Side-chain substitutions in an antibody Fv against a Roadblock/LAMTOR2 domain protein

The target was a Roadblock/LAMTOR2 domain-containing protein from Bacteria candidate phyla.

Target sequence: MIKEILEKIMEISGVKGVEAITKDGLVIEKLFYENETSDVLGAMVAKINREMEMSIGRSTDTLPIFSTIYTNKHEVLFISKEKFIIVVLAEKNVNIGALIIQIKSVASQIQSQI

Starting Fv, with each chain numbered sequentially: VH: QVQLQESGPGLVKPSETLSLTCTVSGFSVSKAWVHWVRQAPGKGLEWLGVINAYGFSAYNTPFTSRLTISVDTSKNQFSLKLSSVTAADTAVYYCARLRSDFGLHWGQGTLVTVSS VL: EIVLTQSPDFQSVTPKEKVTITCRASQSIDDFLHWYQQKPDQSPKLLIKHASELLSGIPSRFSGSGSGTDFTLTINSLEAEDAATYYCQQMNIRSVTFGQGTKLEIK

Modelled complex:
Amino acid sequence: MIKEILEKIMEISGVKGVEAITKDGLVIEKLFYENETSDVLGAMVAKINREMEMSIGRSTDTLPIFSTIYTNKHEVLFISKEKFIIVVLAEKNVNIGALIIQIKSVASQIQSQI
Amino acid sequence: QVQLQESGPGLVKPSETLSLTCTVSGFSVSKAWVHWVRQAPGKGLEWLGVINAYGFSAYNTPFTSRLTISVDTSKNQFSLKLSSVTAADTAVYYCARLRSDFGLHWGQGTLVTVSS
Amino acid sequence: EIVLTQSPDFQSVTPKEKVTITCRASQSIDDFLHWYQQKPDQSPKLLIKHASELLSGIPSRFSGSGSGTDFTLTINSLEAEDAATYYCQQMNIRSVTFGQGTKLEIK
């Protein structure tokens, strides 16, 4: 079920992989063309997200809705929910607007099942 | 060096099952995505499906009831079975590895003729 | 879902002339389009990735351009060995689609 929901993100051209992780970086479910990337990416994002939540989220009574990291080759997008994070790895030329919409939709669907 | 080699019978009778094997080398089967594509004589390329070693597979819609793609990582092999074949299934069958840029690296292809 | 339409289906061309082949996608695929050359009795060979990036070992007379929905493959000075069928290709996780092909023959 969660895997099928994540597949919708992979239908966007240029997406290299997607995963749902716990807030501490353990992989719940993943789908990557290059599978070895998922563990390192998940751990990195969980660490970044925790620092963001500690520094910003509590004092503003807001949750980080959506984050994007641009590198020289890829884009890393993630959305943090109470119990999980959705992480997406994509090529630089991906359709960002379509991707953001789909990530938000997928995150909502997964949240309703956890 | 990445290599893919298709093998199987060149002739299959109507209503029987077409079985092909793709033997691979030069890359890790456990990390690869392999596609099957066919080409009827004088016709264009027709995608059949994809599989990886982690339990993902997808099939082109017309083939969902007749086609099974599988992987055996211990043998570095991918397999295709197409049931209930007819003359319309006569084609060159290719296996191909997905590249990191979303292109395909193709095998040599094998002709399968469906005839009485 | 995404349909790729090539034009022309067939073209008879004279050596040393410039040849242009087009591929149109039914919806935007950004630059995630690939071009293949297939000579008779051979498997397809990847020529161009990401619409315009020429693979190593492919002659510089080949070039590609486009993004979004409209893409072009150009052969700037046709050689006899370029007689082949050319295909555009795109993919996502659930499907791979090819254009119907463009056959080039030498006059």
């Amino acid at each position: 079920m969660i895997k099928e929901i994540l597949e919708k993100i992979m239908e966007i051209s240029g997406v290299k992989g997607v995963e749902a992780i716990t807030k501490d970086g353990l992989v719940i479910e993943k789908l990557f063309y290059e599978n070895e990337t998922s563990d390192v990416l998940g751990a990195m994002v969980a660490k970044i997200n925790r620092e963001m939540e500690m520094s910003i989220g509590r004092s503003t009574d807001t949750l980080p809705i959506f984050s994007t990291i641009y590198t020289n080759k890829h884009e890393v997008l993630f959305i943090s929910k109470e119990k999980f994070i959705i992480v997406v790895l994509a090529e630089k030329n991906v359709n960002i607007g379509a991707l953001i919409i789909q990530i938000k939709s997928v995150a909502s669907q997964i949240q309703s099942q956890i | 060096q990445v290599q893919l080699q298709e093998s199987g019978p060149g002739l299959v009778k109507p209503s029987e099952t077409l079985s092909l094997t793709c033997t691979v080398s030069g890359f890790s089967v456990s990390k690869a995505w392999v596609h099957w594509v066919r080409q009827a004589p004088g016709k264009g390329l027709e995608w059949l499906g994809v599989i990886n070693a982690y339990g993902f597979s997808a099939y082109n819609t017309p083939f969902t009831s007749r086609l099974t793609i599988s992987v055996d990582t211990s043998k570095n092999q991918f397999s295709l079975k197409l049931s209930s074949v007819t003359a319309a299934d006569t084609a060159v069958y290719y296996c191909a590895r997905l590249r990191s840029d979303f292109g395909l690296h193709w095998g040599q292809g094998t002709l399968v003729t469906v005839s009485s | 879902e995404i349909v790729l339409t090539q034009s022309p289906d067939f073209q008879s061309v004279t050596p040393k002339e410039k040849v242009t082949i087009t591929c149109r996608a039914s919806q935007s695929i950004d630059d995630f389009l690939h071009w293949y050359q297939q000579k008779p009795d051979q498997s397809p060979k990847l020529l161009i990735k990401h619409a315009s990036e020429l693979l190593s070992g492919i002659p510089s007379r080949f070039s590609g351009s486009g993004s979004g929905t409209d893409f072009t493959l150009t052969i700037n000075s046709l050689e006899a060995e370029d007689a082949a069928t050319y295909y555009c290709q795109q993919m996502n996780i659930r499907s791979v689609t090819f254009g119907q092909g463009t056959k080039l023959e030498i006059k």

All structures and changes in binding described here were computed, and none was checked by experiment.

The first design carried light I93P, and its predicted binding was much weaker. Light Ile93, in CDR-L3, had rested against target Met10, Glu11, Leu31 and Tyr33, with a backbone hydrogen bond to Tyr33. The variant could not be placed reliably. Proline lacks an amide hydrogen and constrains the backbone, so it may have disturbed both kinds of contact.

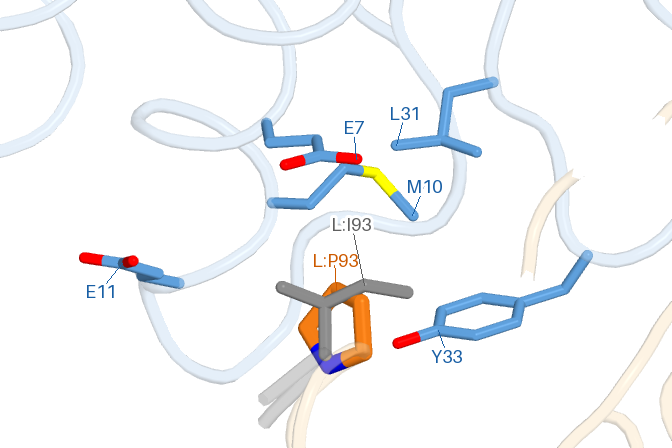
Light I93P (old side chain gray, new orange) with target Glu7, Met10, Glu11, Leu31 and Tyr33 (blue). These views use one predicted model apiece and draw its polar contacts as dashes; the text follows the consensus of the predictions, so the two can differ.

Heavy F102Y with light F32L was predicted to weaken binding greatly, leaving no dependable model. Heavy Phe102 had covered target Gly14, Lys16, Tyr33 and Glu91, while light Phe32 covered target Ser13, Gly14, Glu91, Asn93 and Val94. Flat rings suit the backbone exposed around a glycine. Either burying a hydroxyl or losing a ring could have been responsible.

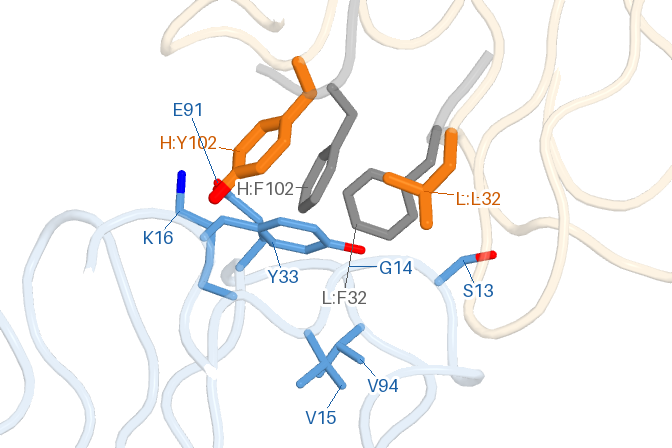
Heavy F102Y and light F32L, overlaid on the earlier pose, with target Ser13, Gly14, Val15, Lys16, Tyr33, Glu91 and Val94.

With heavy W33V, predicted binding was far weaker. Heavy Trp33 had lain across target Leu31, Phe32 and Tyr33 and hydrogen-bonded to the backbone of the latter two. The new pose was uncertain, but valine is probably too short to span this stretch, and its side chain cannot donate a hydrogen bond.

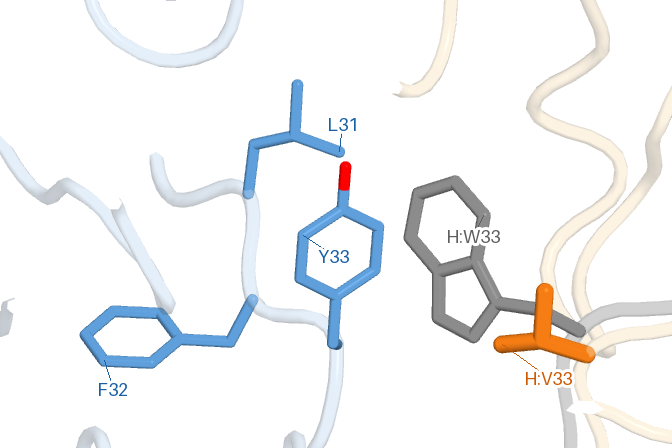
Heavy W33V, overlaid on the earlier pose, with target Leu31, Phe32 and Tyr33.

Pairing heavy S100N with heavy F102W also made predicted binding much weaker and the pose unreliable. Heavy Ser100 had bonded to target Lys16 through its backbone, which asparagine could in principle still do. Crowding by the larger ring at heavy position 102 was plausible, although the substitutions were not separated.

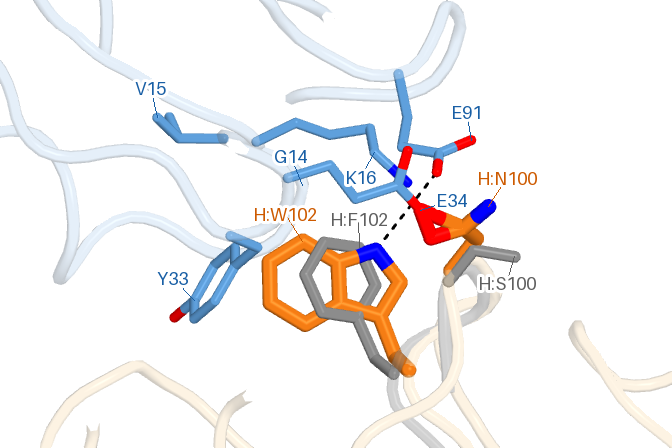
Heavy F102W and S100N with target Gly14, Val15, Lys16, Tyr33, Glu34 and Glu91.

Heavy W33Q, heavy Y54D and light D30N together were predicted to weaken binding sharply. Besides the tryptophan's contacts, they put at risk those of heavy Tyr54 with target Asn35 and light Asp30 with the backbone of target Asn95. No credible complex emerged, perhaps because smaller polar side chains could not replace two aromatic surfaces.

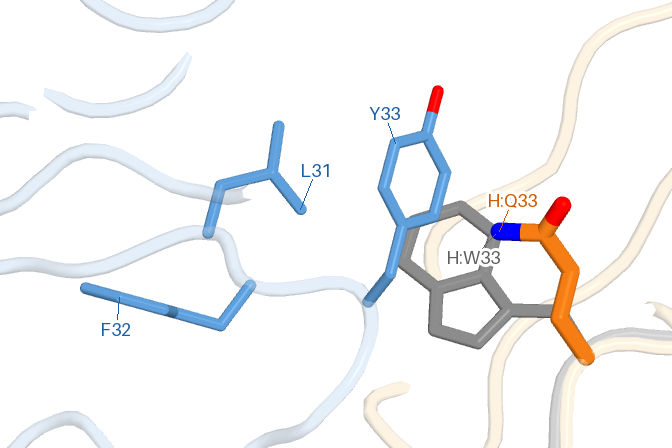
Heavy W33Q, overlaid on the earlier pose, with target Leu31, Phe32 and Tyr33.

Light D31T was predicted to strengthen binding. The aspartate had hydrogen-bonded to target Asn93, whereas threonine only grazed it. Elsewhere, heavy Phe102 gained contact with target Val15, and light Met91 with target Tyr33. Removing a negative charge from the region facing target Glu91 may have let the loops settle closer. This became the best design so far, and D31T was carried forward.

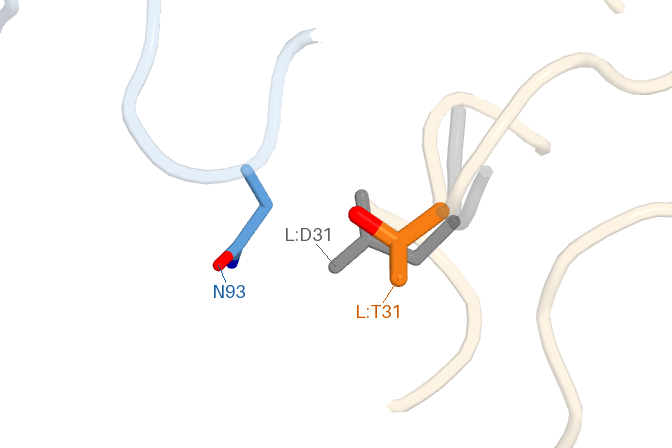
Light D31T with target Asn93.

Adding heavy W33F, light D30N and light I93F made predicted binding weaker than in the best design so far. Heavy Phe33 touched only target Tyr33 and lacked the tryptophan's hydrogen bonds. Light Phe93 reached target Glu7 but lost the backbone bond to Tyr33, and both it and light Arg94 stopped packing against target Glu11. These losses apparently outweighed a new bond from light Asn30 to the backbone of target Asn93.

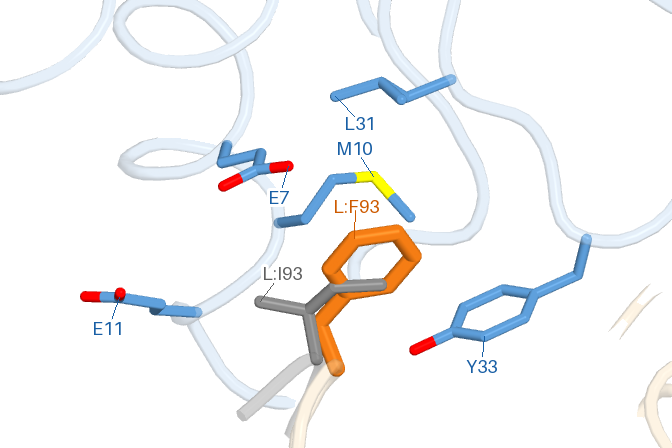
Light I93F with target Glu7, Met10, Glu11, Leu31 and Tyr33.

The design with heavy W33M, heavy Y54H and light F32H had much weaker predicted binding and no trustworthy pose. In the best design so far, heavy Tyr54 hydrogen-bonded to target Asn35 and, through its backbone, to target Lys3. All three replacements reduced aromatic surface, so no single one could be blamed.

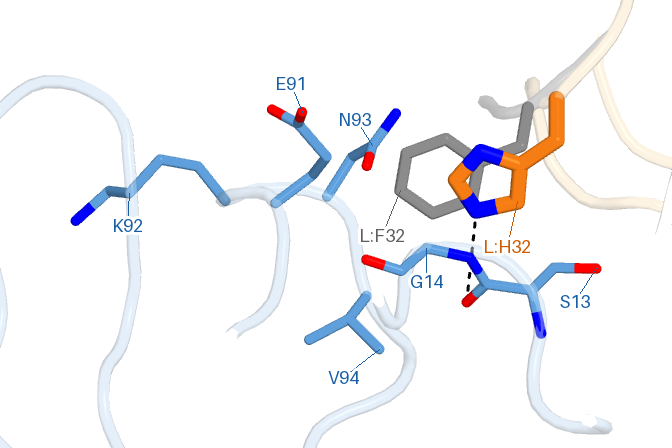
Light F32H with target Ser13, Gly14, Glu91, Lys92, Asn93 and Val94.

Heavy F56T, light I29L and light D30I were predicted to weaken binding greatly. Heavy position 56 exchanged target Glu7 for Leu31, light position 29 stayed on the fringe of target Ser13, and light Ile30 touched target Val94 as well as Asn95. The damage may have been indirect, since heavy Trp33 lost its packing against target Phe32 and light Met91 its contact with target Tyr33.

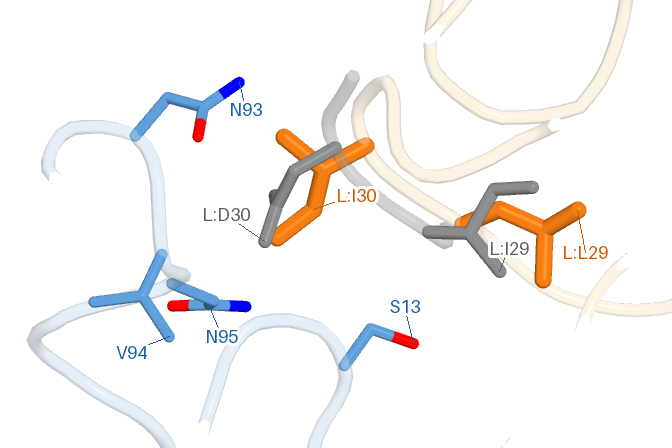
Light D30I and I29L with target Ser13, Asn93, Val94 and Asn95.

Heavy A32V left predicted binding essentially unchanged. Neither alanine nor valine made a lasting contact with the target from this CDR-H1 position, and the substitution was not retained at this step.

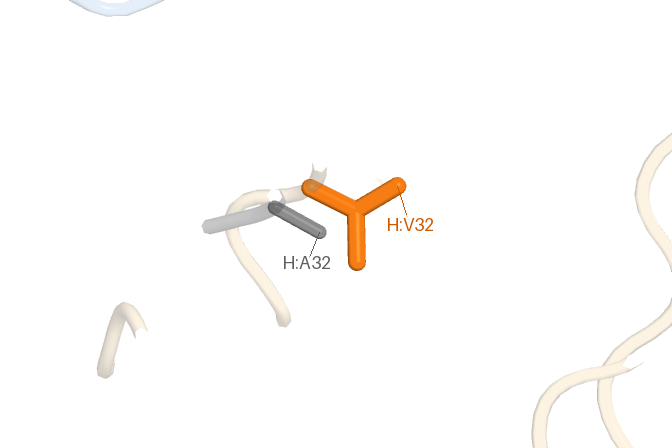
Heavy A32V, with no target residue near enough to draw.

With heavy L98W, predicted binding was weaker. Both side chains touched target Tyr33, but the larger one seemed to displace its neighbors. Heavy Ser100 traded its backbone bond to target Lys16 for a side-chain bond and gained bonds to target Glu34. Meanwhile heavy Trp33 lost its bond to the backbone of target Tyr33, and heavy Phe102 left target Gly14. The new polar contacts apparently did not compensate.

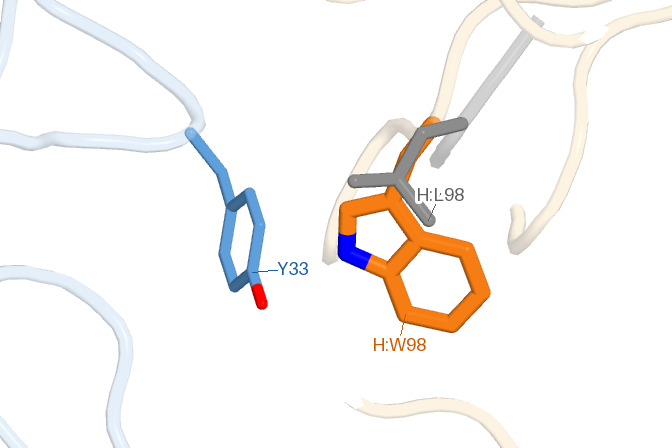
Heavy L98W with target Tyr33.

Light N92Y was predicted to weaken binding severely. The asparagine had sat against target Glu11 and hydrogen-bonded to its backbone. With tyrosine the complex could not be modelled convincingly, suggesting too little room for a large ring.

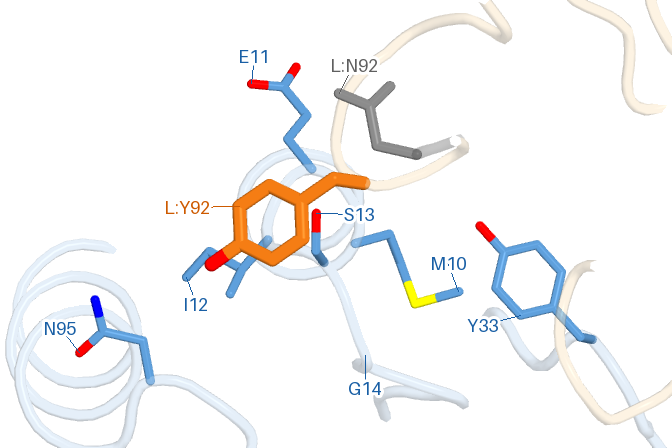
Light N92Y, overlaid on the earlier pose, with target Met10, Glu11, Ile12, Ser13, Gly14, Tyr33 and Asn95.

Combining heavy F102E, light D30N and light M91E gave far weaker predicted binding and an uncertain pose. Heavy Phe102 and light Met91 had both offered nonpolar surface to target Tyr33. Glutamates would probably be costly to bury there, and heavy Glu102 might also have repelled target Glu91.

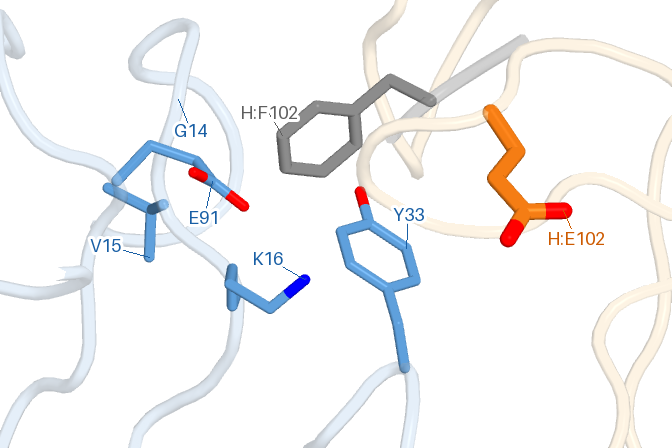
Heavy F102E, overlaid on the earlier pose, with target Gly14, Val15, Lys16, Tyr33 and Glu91.

Light M91E alone likewise made predicted binding far weaker, with no reliable complex. Replacing the methionine beside target Tyr33 with a carboxylate was therefore sufficient for a large predicted loss, though this did not show that the other two substitutions were harmless.

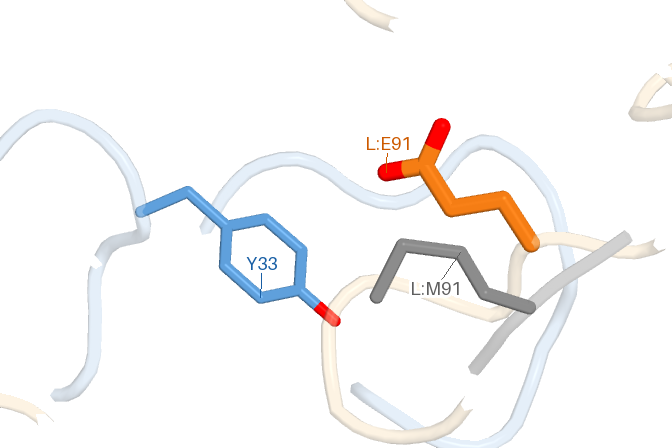
Light M91E, overlaid on the earlier pose, with target Tyr33.

Light D30T with light N92G was predicted to strengthen binding. Light Thr30 kept the contact with target Asn95 and added a hydrogen bond to the backbone of target Asn93. Light Gly92 gave up target Glu11 and only brushed Tyr33. Light Ile93 and Arg94 gained packing against target Glu7, while the former lost its backbone bond to target Tyr33 and the latter its packing against target Glu11. Light Met91 also left target Tyr33. The threonine's new bond and lack of charge may have offset these losses, but it was not tested alone. Both substitutions entered the best design so far.

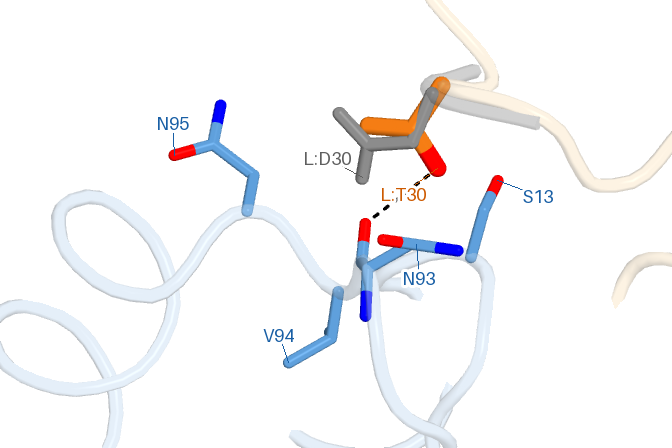
Light D30T with target Ser13, Asn93, Val94 and Asn95.

Heavy A32V, heavy V34W and light G92N gave stronger predicted binding and were kept. The restored light Asn92 regained its packing and hydrogen bond with target Glu11. Light Met91 returned to target Tyr33, while light Ile93 stopped packing there and formed a main-chain bond with target Met10. Heavy Val32 only skimmed target Tyr33 and Glu34, and heavy position 34 made no lasting target contact before or after. They may have reshaped CDR-H1, because heavy Lys31 gained a main-chain bond with target Asn35, but the credit could not be divided among the three.

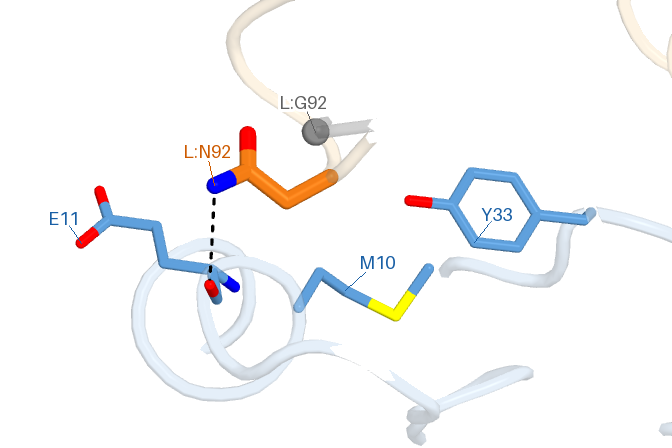
Light G92N with target Met10, Glu11 and Tyr33.

This was the best design overall, with predicted binding far stronger than at the start. It differed from the starting Fv by heavy A32V and V34W and light D30T and D31T.

Final sequence: VH: QVQLQESGPGLVKPSETLSLTCTVSGFSVSKVWWHWVRQAPGKGLEWLGVINAYGFSAYNTPFTSRLTISVDTSKNQFSLKLSSVTAADTAVYYCARLRSDFGLHWGQGTLVTVSS VL: EIVLTQSPDFQSVTPKEKVTITCRASQSITTFLHWYQQKPDQSPKLLIKHASELLSGIPSRFSGSGSGTDFTLTINSLEAEDAATYYCQQMNIRSVTFGQGTKLEIK

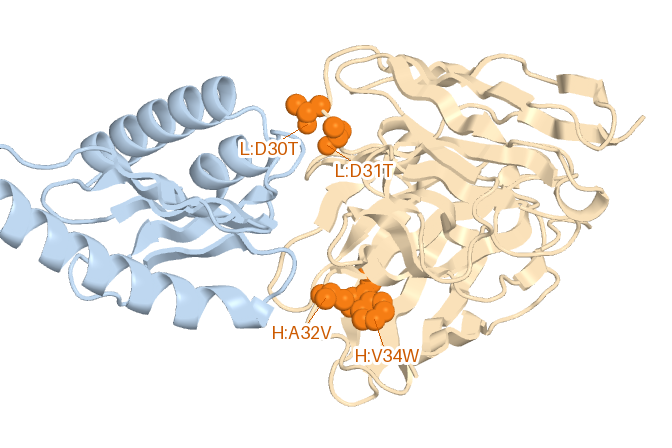
The final complex, with the target pale blue, the binder pale orange and side chains that differ from the start as orange spheres.

Against this target, the predictions favored three aromatic anchors: heavy Trp33 along target Leu31 to Tyr33, and heavy Phe102 and light Phe32 around target Gly14 and Glu91. Near target Tyr33 they favored medium-sized nonpolar side chains, namely heavy Leu98, light Met91 and light Ile93. Neutral threonines were preferred to aspartates at light positions 30 and 31, and light position 92 accommodated asparagine or glycine. Target Glu7 and Glu11 were matched by the positive charge of light Arg94, and target Glu36 by heavy Lys31, although neither binder residue was varied. The predictions argued against shrinking heavy Trp33, enlarging heavy Leu98, and placing glutamate at light position 91, tyrosine at 92 or proline at 93. Replacing either anchoring phenylalanine was also unfavorable, though only ever tried alongside other substitutions.